The binder covered a surface of a polyketide cyclase from Planctomycetota where helices meet strands and their connecting loops. Aromatic and aliphatic side chains made up much of this surface, with polar and basic residues among them. Nothing here was measured experimentally: all structures and effects on binding were computational predictions.

Target sequence: MSKGPGVSMRGYSVRRMKRIVDRTFTARCSVQAAWNHLAAIENWPSWAKHIRSIERSPAGALARETKGLIRLSNGFKSTFAMTEFNPPRNWKWVGPFLGARIHYDHLFEAVSADETRIRFTLDAEGWTVPMVGWLFGAIYRRNLNRAIPLLVAELDRLVRT

Starting binder, a 63-residue minibinder: DDAEIDRVFDEVGREQNGDLNNPAVIEALQERVKRLLRRLIAEAERRGDDEARDRYRRYLDAA

Modelled complex:
Amino acid sequence: MSKGPGVSMRGYSVRRMKRIVDRTFTARCSVQAAWNHLAAIENWPSWAKHIRSIERSPAGALARETKGLIRLSNGFKSTFAMTEFNPPRNWKWVGPFLGARIHYDHLFEAVSADETRIRFTLDAEGWTVPMVGWLFGAIYRRNLNRAIPLLVAELDRLVRT
Amino acid sequence: DDAEIDRVFDEVGREQNGDLNNPAVIEALQERVKRLLRRLIAEAERRGDDEARDRYRRYLDAA
């Protein structure tokens, strides 16, 4: 975790990352089932109603080389590029938002064979626009409040098949 | 107010073609957020909430 201000090196600027979103929840499915469901990112609009569509390149399974474009329901769009890819534990990608770089992490941890803990984190780089972090955090927390119950319902249904 | 935040974000998205890498989109949203912050400061002052007022002022100064 990045520390607050006051940890800067003499003679150059040190970018700090600020955690703006950190949400943890559980679903009644295996880690692999949760991973597979979330990794099908083109299907995210079924539970993430703030997202209209996601495009990725290259075609095929999510991978370390994946890049893409997210179109939001309100008309905004933004690109992303994979920065960590450690199936089935996490993947992280980074994308621009309002002059900042936002690092999105999607973490999966087995609680048991049939229960998975999922954690979504967002870290903003370029905290010199703190109102954007405040605004972005508020919007994303509200979007996740709607999205997470729908996602859990989808994941819980996977157990019955 | 969270609803006001969503409205500002949605309005700029519709007006500016929604490309978050576009400097005009960034500037338009920054201006709308500054206007919202000034309103929130005035509301905090009216209710005597000095902590909220000071927090919003810091955000405005950083914008």
């Amino acid at each position: 975790m990045s520390k607050g201000p006051g940890v800067s090196m003499r003679g150059y600027s040190v970018r700090r990352m600020k955690r703006i979103v950190d949400r943890t929840f559980t679903a009644r499915c295996s880690v692999q089932a949760a991973w597979n469901h979330l990794a099908a990112i083109e299907n995210w609009p079924s539970w993430a109603k703030h997202i209209r569509s996601i495009e990725r390149s290259p075609a095929g399974a999510l991978a370390r080389e994946t890049k893409g474009l997210i179109r939001l329901s309100n008309g905004f769009k933004s690109t992303f590029a994979m920065t960590e890819f450690n199936p089935p534990r996490n993947w992280k990608w980074v994308g621009p938002f309002l002059g900042a770089r936002i690092h999105y992490d999607h973490l999966f941890e087995a609680v048991s064979a049939d229960e998975t803990r999922i954690r979504f984190t967002l870290d903003a780089e370029g905290w010199t626009v703190p109102m954007v972090g405040w605004l972005f955090g508020a919007i994303y927390r509200r979007n996740l409040n709607r999205a997470i119950p729908l996602l859990v319902a989808e994941l819980d249904r996977l157990v019955r098949t | 107010d969270d609803a006001e935040i969503d409205r500002v974000f949605d309005e700029v998205g519709r007006e500016q073609n929604g490309d978050l890498n576009n400097p005009a989109v960034i500037e338009a949203l920054q201006e709308r957020v500054k206007r919202l912050l000034r309103r929130l400061i005035a509301e905090a002052e009216r209710r005597g909430d000095d902590e909220a007022r000071d927090r919003y002022r810091r955000y405005l100064d950083a914008a």

Each step applied one or more swaps to the best design so far, called the reference, and compared the result with it.

## Step 1: Gly18Tyr

Binder Gly18, in a loop, was replaced with tyrosine. The starting design could not be placed reliably on the target, so its residues had no assignable contacts. The swap was predicted to impair binding and was dropped. The placement remained uncertain, although glycine permits backbone angles that tyrosine disfavors, which may have mattered in a loop.

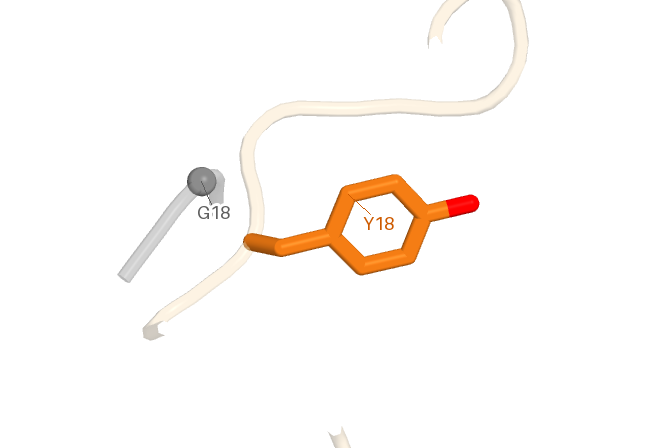
Gly18Tyr, with the old binder laid onto the new pose and no target residue near enough to draw; close-ups show old side chains in gray, new ones in orange and target residues in blue. In every panel, a dashed line is a polar contact in that particular model; the text counts only contacts that most of the models share.

## Step 2: Leu20Phe and Asn21Gln

Two neighboring binder loop residues, neither with known contacts, were enlarged together. By the model, this variant was less likely to bind, and it was discarded. It had no dependable pose, and the effects of the two swaps could not be separated here.

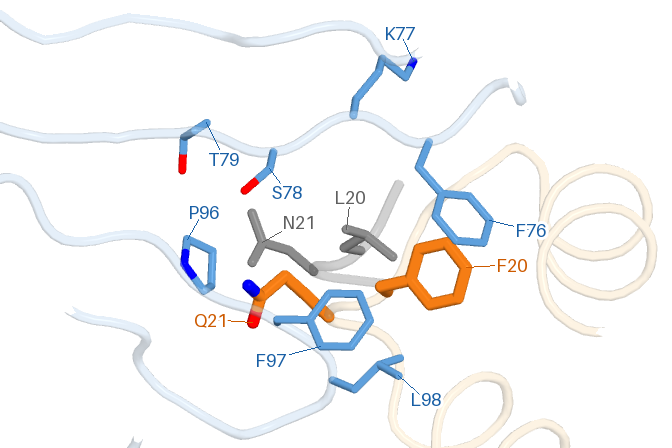
Leu20Phe and Asn21Gln, with target Phe76 to Thr79 and Pro96 to Leu98.

## Step 3: Leu20Phe

The same leucine was changed to phenylalanine alone. This too was expected to hurt and was not kept. No contacts could be assigned, but the aromatic swap was evidently unfavorable without any change at binder Asn21.

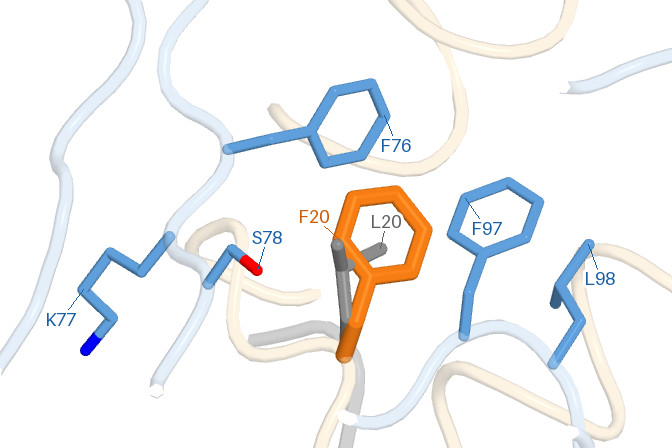
Leu20Phe, with target Phe76, Lys77, Ser78, Phe97 and Leu98.

## Step 4: Val25Phe

In the binder's second helix, Val25, with no established partner, gave way to an aromatic ring. The swap was predicted to impair binding, so the reference stood. The pose was still unresolved, and crowding by the larger side chain was only a possible explanation.

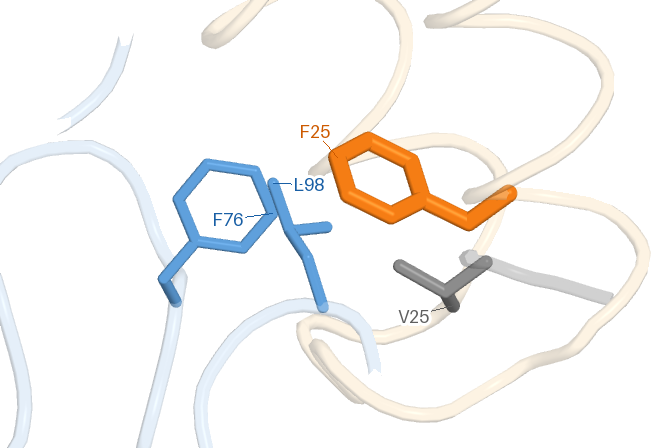
Val25Phe, with target Phe76 and Leu98.

## Step 5: Tyr59Phe

This swap removed the hydroxyl from Tyr59 in the binder's third helix, whose contacts were likewise unknown. The model rated the variant less likely to bind, and it was set aside. Without a reliable complex, the loss could not be traced to any interaction.

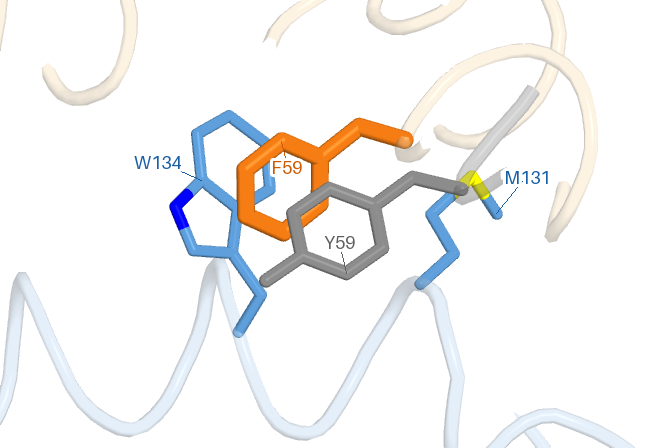
Tyr59Phe, with target Met131 and Trp134.

## Step 6: Leu29Val

Leu29, another second-helix residue with no defined partner, was shortened to valine. Predicted binding was essentially unchanged, and the starting design remained the reference. The smaller hydrophobic residue did not settle the binder's placement.

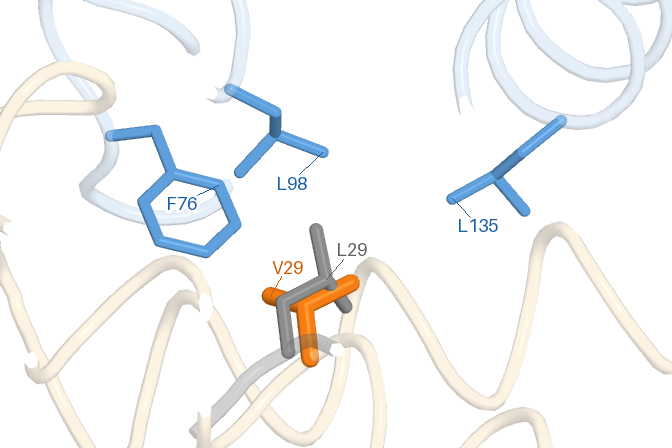
Leu29Val, with target Phe76, Leu98 and Leu135.

## Step 7: Asp6Pro

Asp6, near the start of the binder's first helix and without assignable contacts, became proline. The swap was predicted to improve binding greatly, and the variant became the reference. The binder now adopted a well-defined pose, with Pro6 resting against target Arg142.

An aspartate might have seemed the natural partner for arginine. However, proline restricts the backbone and is often tolerated in a helix's first turn, so it may have fixed the start of this helix while offering a compact nonpolar surface to the target.

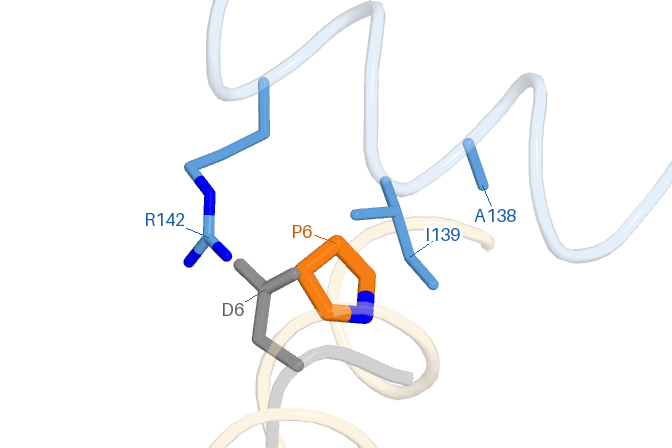
Asp6Pro, with target Ala138, Ile139 and Arg142.

## Step 8: Phe9Lys

Lysine replaced binder Phe9, a first-helix residue nestled among target Leu72, Phe76, Phe97 and Ile139. This was expected to hurt severely and was rejected. The binder no longer had a reliable pose. The phenyl ring had probably anchored it in this hydrophobic pocket, where a charged amine would be costly to bury.

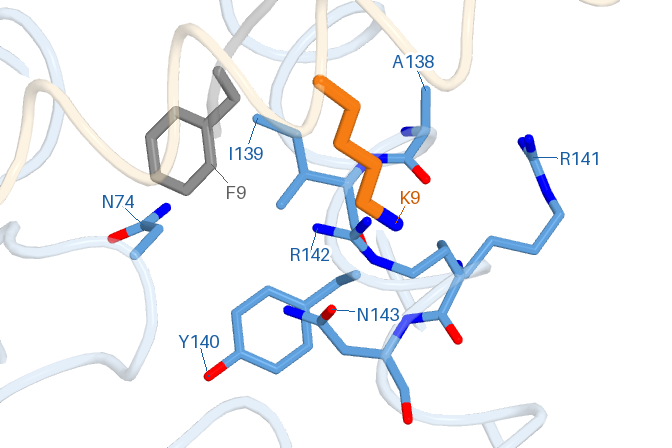
Phe9Lys, with the variant laid onto the earlier design's pose beside target Asn74 and Ala138 to Asn143.

## Step 9: Asn17Gly

Binder Asn17, in the loop after the first helix, lay against target Gly75 and was reduced to glycine. The variant was more likely to bind, by the model, and took over as the reference. Gly17 only grazed target Gly75 and Phe76, but binder Gly18 gained a backbone-to-backbone hydrogen bond with Gly75. Removing the side chain probably gave the loop the room or flexibility to pair with the target strand.

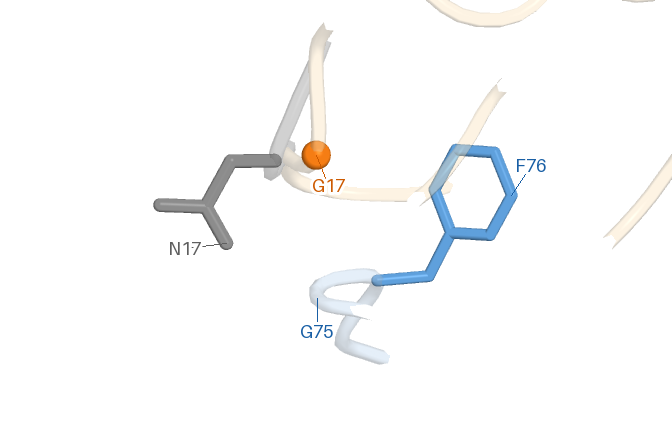
Asn17Gly, with target Gly75 and Phe76.

## Step 10: Leu29Met

Binder Leu29, which now contacted target Phe97 and Leu98, was changed to methionine. The swap was predicted to improve binding and was carried forward. Met29 touched only Leu98, but gains appeared elsewhere. Binder Leu20 also reached Leu98, and binder Asp2 met target Ala138 and formed a salt bridge with Arg141.

The flexible, unbranched methionine may have let the whole binder seat better. Since valine had been neutral in the starting design, the benefit perhaps reflected shape more than hydrophobicity alone.

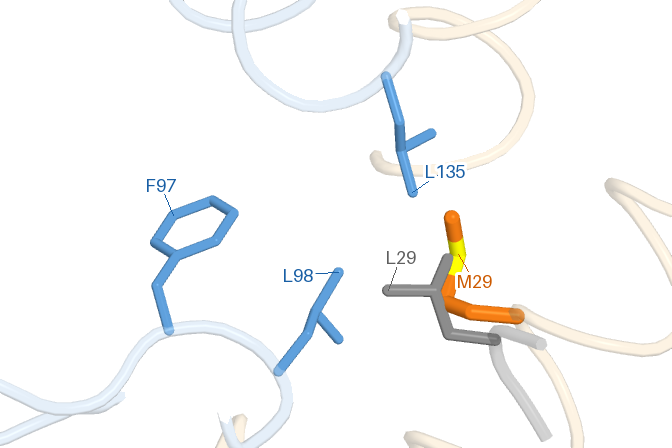
Leu29Met, with target Phe97, Leu98 and Leu135.

## Step 11: Pro6Phe and Phe9Leu

Two swaps were made in the binder's first helix. Pro6 had lain against target Ala138 and Arg142, and Phe9 had occupied the pocket of Leu72, Phe76, Phe97 and Ile139. By the model, the variant was far less likely to bind, and it was dropped. The defined pose disappeared. Excess bulk at position 6, an underfilled pocket at position 9, or both could have been responsible.

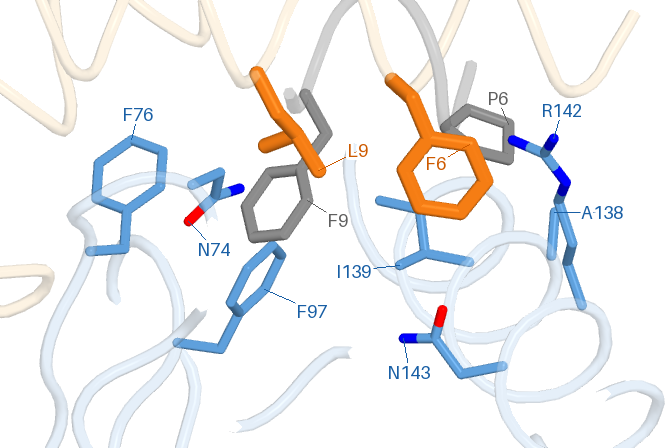
Pro6Phe and Phe9Leu, with target residues including Phe76, Phe97, Ala138, Ile139 and Arg142.

## Step 12: Gln16His and Gln30Arg

Binder Gln16, in the first helix, and Gln30, in the second, were replaced together. Neither had touched the target consistently. The pair was expected to help, and this variant became the reference.

The new side chains made no lasting target contact either. Instead, binder Phe9 reached target Leu98, and the backbone of binder Leu20 formed a hydrogen bond with that of Leu98. Binder Asn21 lost its hydrogen bonds to target Ser78 and to the backbone of Phe97 and Leu98. The effect was presumably indirect, through a shift of the loop, and could not be credited to either swap alone.

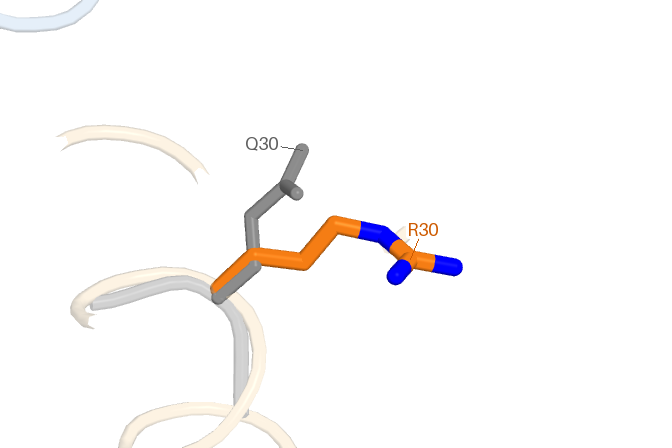
Gln30Arg, with no target residue near enough to draw.

## Step 13: Leu37Phe and Ala63Ile

Both swaps added hydrophobic bulk. Binder Leu37, in the second helix, had leaned on target Trp134, and the terminal Ala63 had brushed target Met131. The combination was predicted to impair binding and was not retained.

Phe37 still met Trp134, whereas Ile63 had no persistent partner. Binder Leu40 and Tyr56 lost contact with Trp134, and Asp2 with Ala138. The larger ring may have displaced its neighbors from the tryptophan, although neither swap was tested separately.

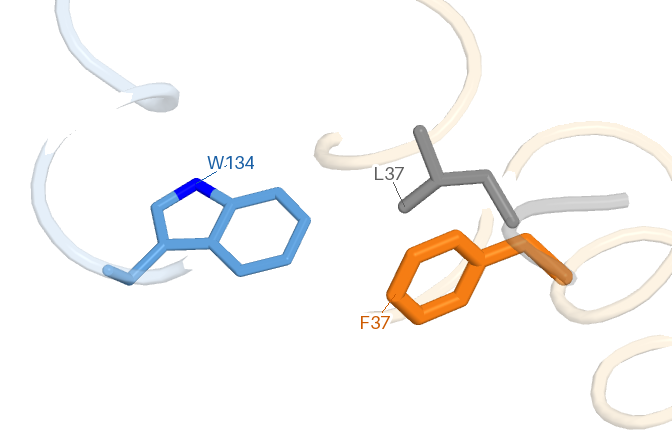
Leu37Phe, with target Trp134.

## Step 14: Leu20Asp

Aspartate replaced binder Leu20, which lay against target Phe76, Ser78, Phe97 and Leu98 and made backbone hydrogen bonds with Lys77 and Leu98. The variant was about as likely to bind, by the model, so leucine stayed.

Asp20 preserved the backbone bonds and added a hydrogen bond to Ser78. It no longer packed against Leu98, and binder Asp2 lost contact with Ala138. The polar gain may have offset the lost packing. Together with the earlier phenylalanine result, this suggested that size and backbone pairing mattered more here than hydrophobicity.

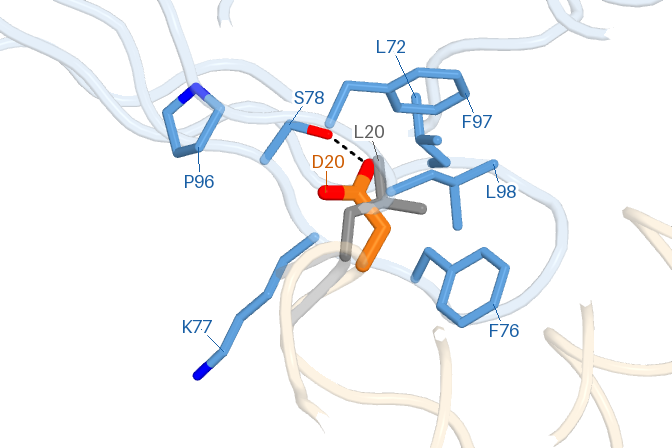
Leu20Asp, with target residues including Phe76, Lys77, Ser78, Phe97 and Leu98.

## Step 15: Asp19Tyr

Binder Asp19, a loop residue in marginal contact with target Lys77, became tyrosine. The swap was expected neither to help nor to hurt appreciably, and the reference was unchanged. Tyr19 lay against target Leu69 and Lys77, but binder Asn21 lost its hydrogen bond to the Gly99 backbone, and Asp2 no longer touched Ala138. These gains and losses appeared to cancel.

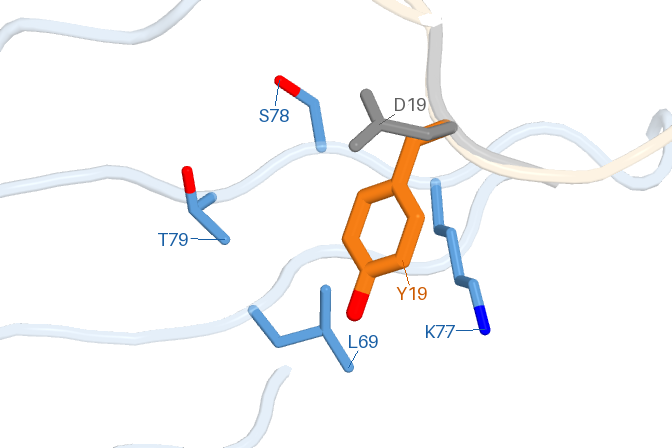
Asp19Tyr, with target Leu69, Lys77, Ser78 and Thr79.

## Step 16: Pro6Glu and Gly17Phe

Glutamate replaced binder Pro6, which contacted target Ala138 and Arg142, and phenylalanine replaced binder Gly17, which skimmed target Gly75 and Phe76. Together they were predicted to impair binding greatly and were discarded.

Glu6 formed salt bridges with target Arg142 and Arg146 but did not pack against Ala138, while Phe17 rested on Gly75. The contact changes of step 12 were reversed: binder Asn21 regained its hydrogen bonds, Phe9 lost target Leu98, and Leu20 lost its backbone bond to Leu98. The new salt bridges apparently could not compensate for losing the proline, the glycine or both.

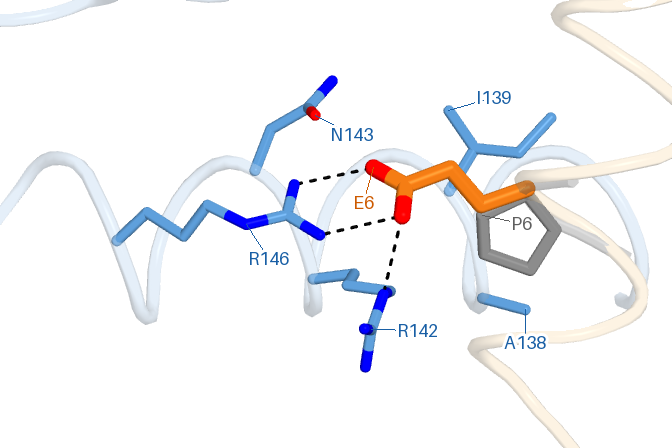
Pro6Glu, with target Ala138, Ile139, Arg142, Asn143 and Arg146.

## The final design and what the predictions favor

The best design was the reference from step 12, carrying Asp6Pro, Gln16His, Asn17Gly, Leu29Met and Gln30Arg. By the model, it was far more likely to bind than the starting design, and its interface was predicted with confidence.

Final binder: DDAEIPRVFDEVGREHGGDLNNPAVIEAMRERVKRLLRRLIAEAERRGDDEARDRYRRYLDAA

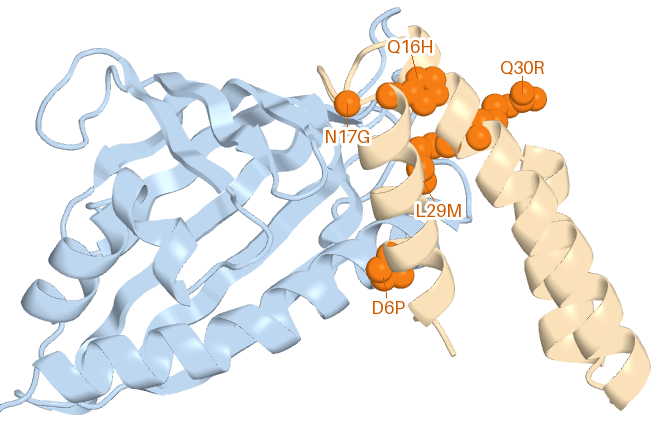
The whole final complex, with the target in pale blue, the binder in pale orange and side chains that differ from the start as orange spheres.

The predictions favored a hydrophobic anchor at binder position 9, where phenylalanine sat among target Leu72, Phe76, Phe97, Leu98 and Ile139. Nearby, they favored a compact, rigid proline at position 6. Binder Ile5 added packing along the target helix, while Asp2 and Asp10 paired with target Arg141 and Arg142, although these three positions were never varied.

In the binder loop, the model preferred glycine at positions 17 and 18, with the backbone of Gly18 and Leu20 hydrogen-bonded to target Gly75, Lys77 and Leu98. Position 20 accepted leucine or aspartate, and position 19 aspartate or tyrosine. His16 and Arg30 were favored as a pair, without direct contacts. A flexible methionine at position 29 suited target Leu98, and binder Leu37, Leu40, Tyr56 and Tyr59 provided aliphatic and aromatic cover for target Trp134.

The predictions argued against a positive charge at position 9, aromatic rings at positions 18, 20 and 25, and removal of the Tyr59 hydroxyl, though all but the first were tried only before a pose emerged. Paired swaps also cautioned against added bulk at positions 6, 17, 37 and 63 and a smaller anchor at position 9. Overall, the model favored close hydrophobic fit and backbone pairing over larger side chains or additional salt bridges.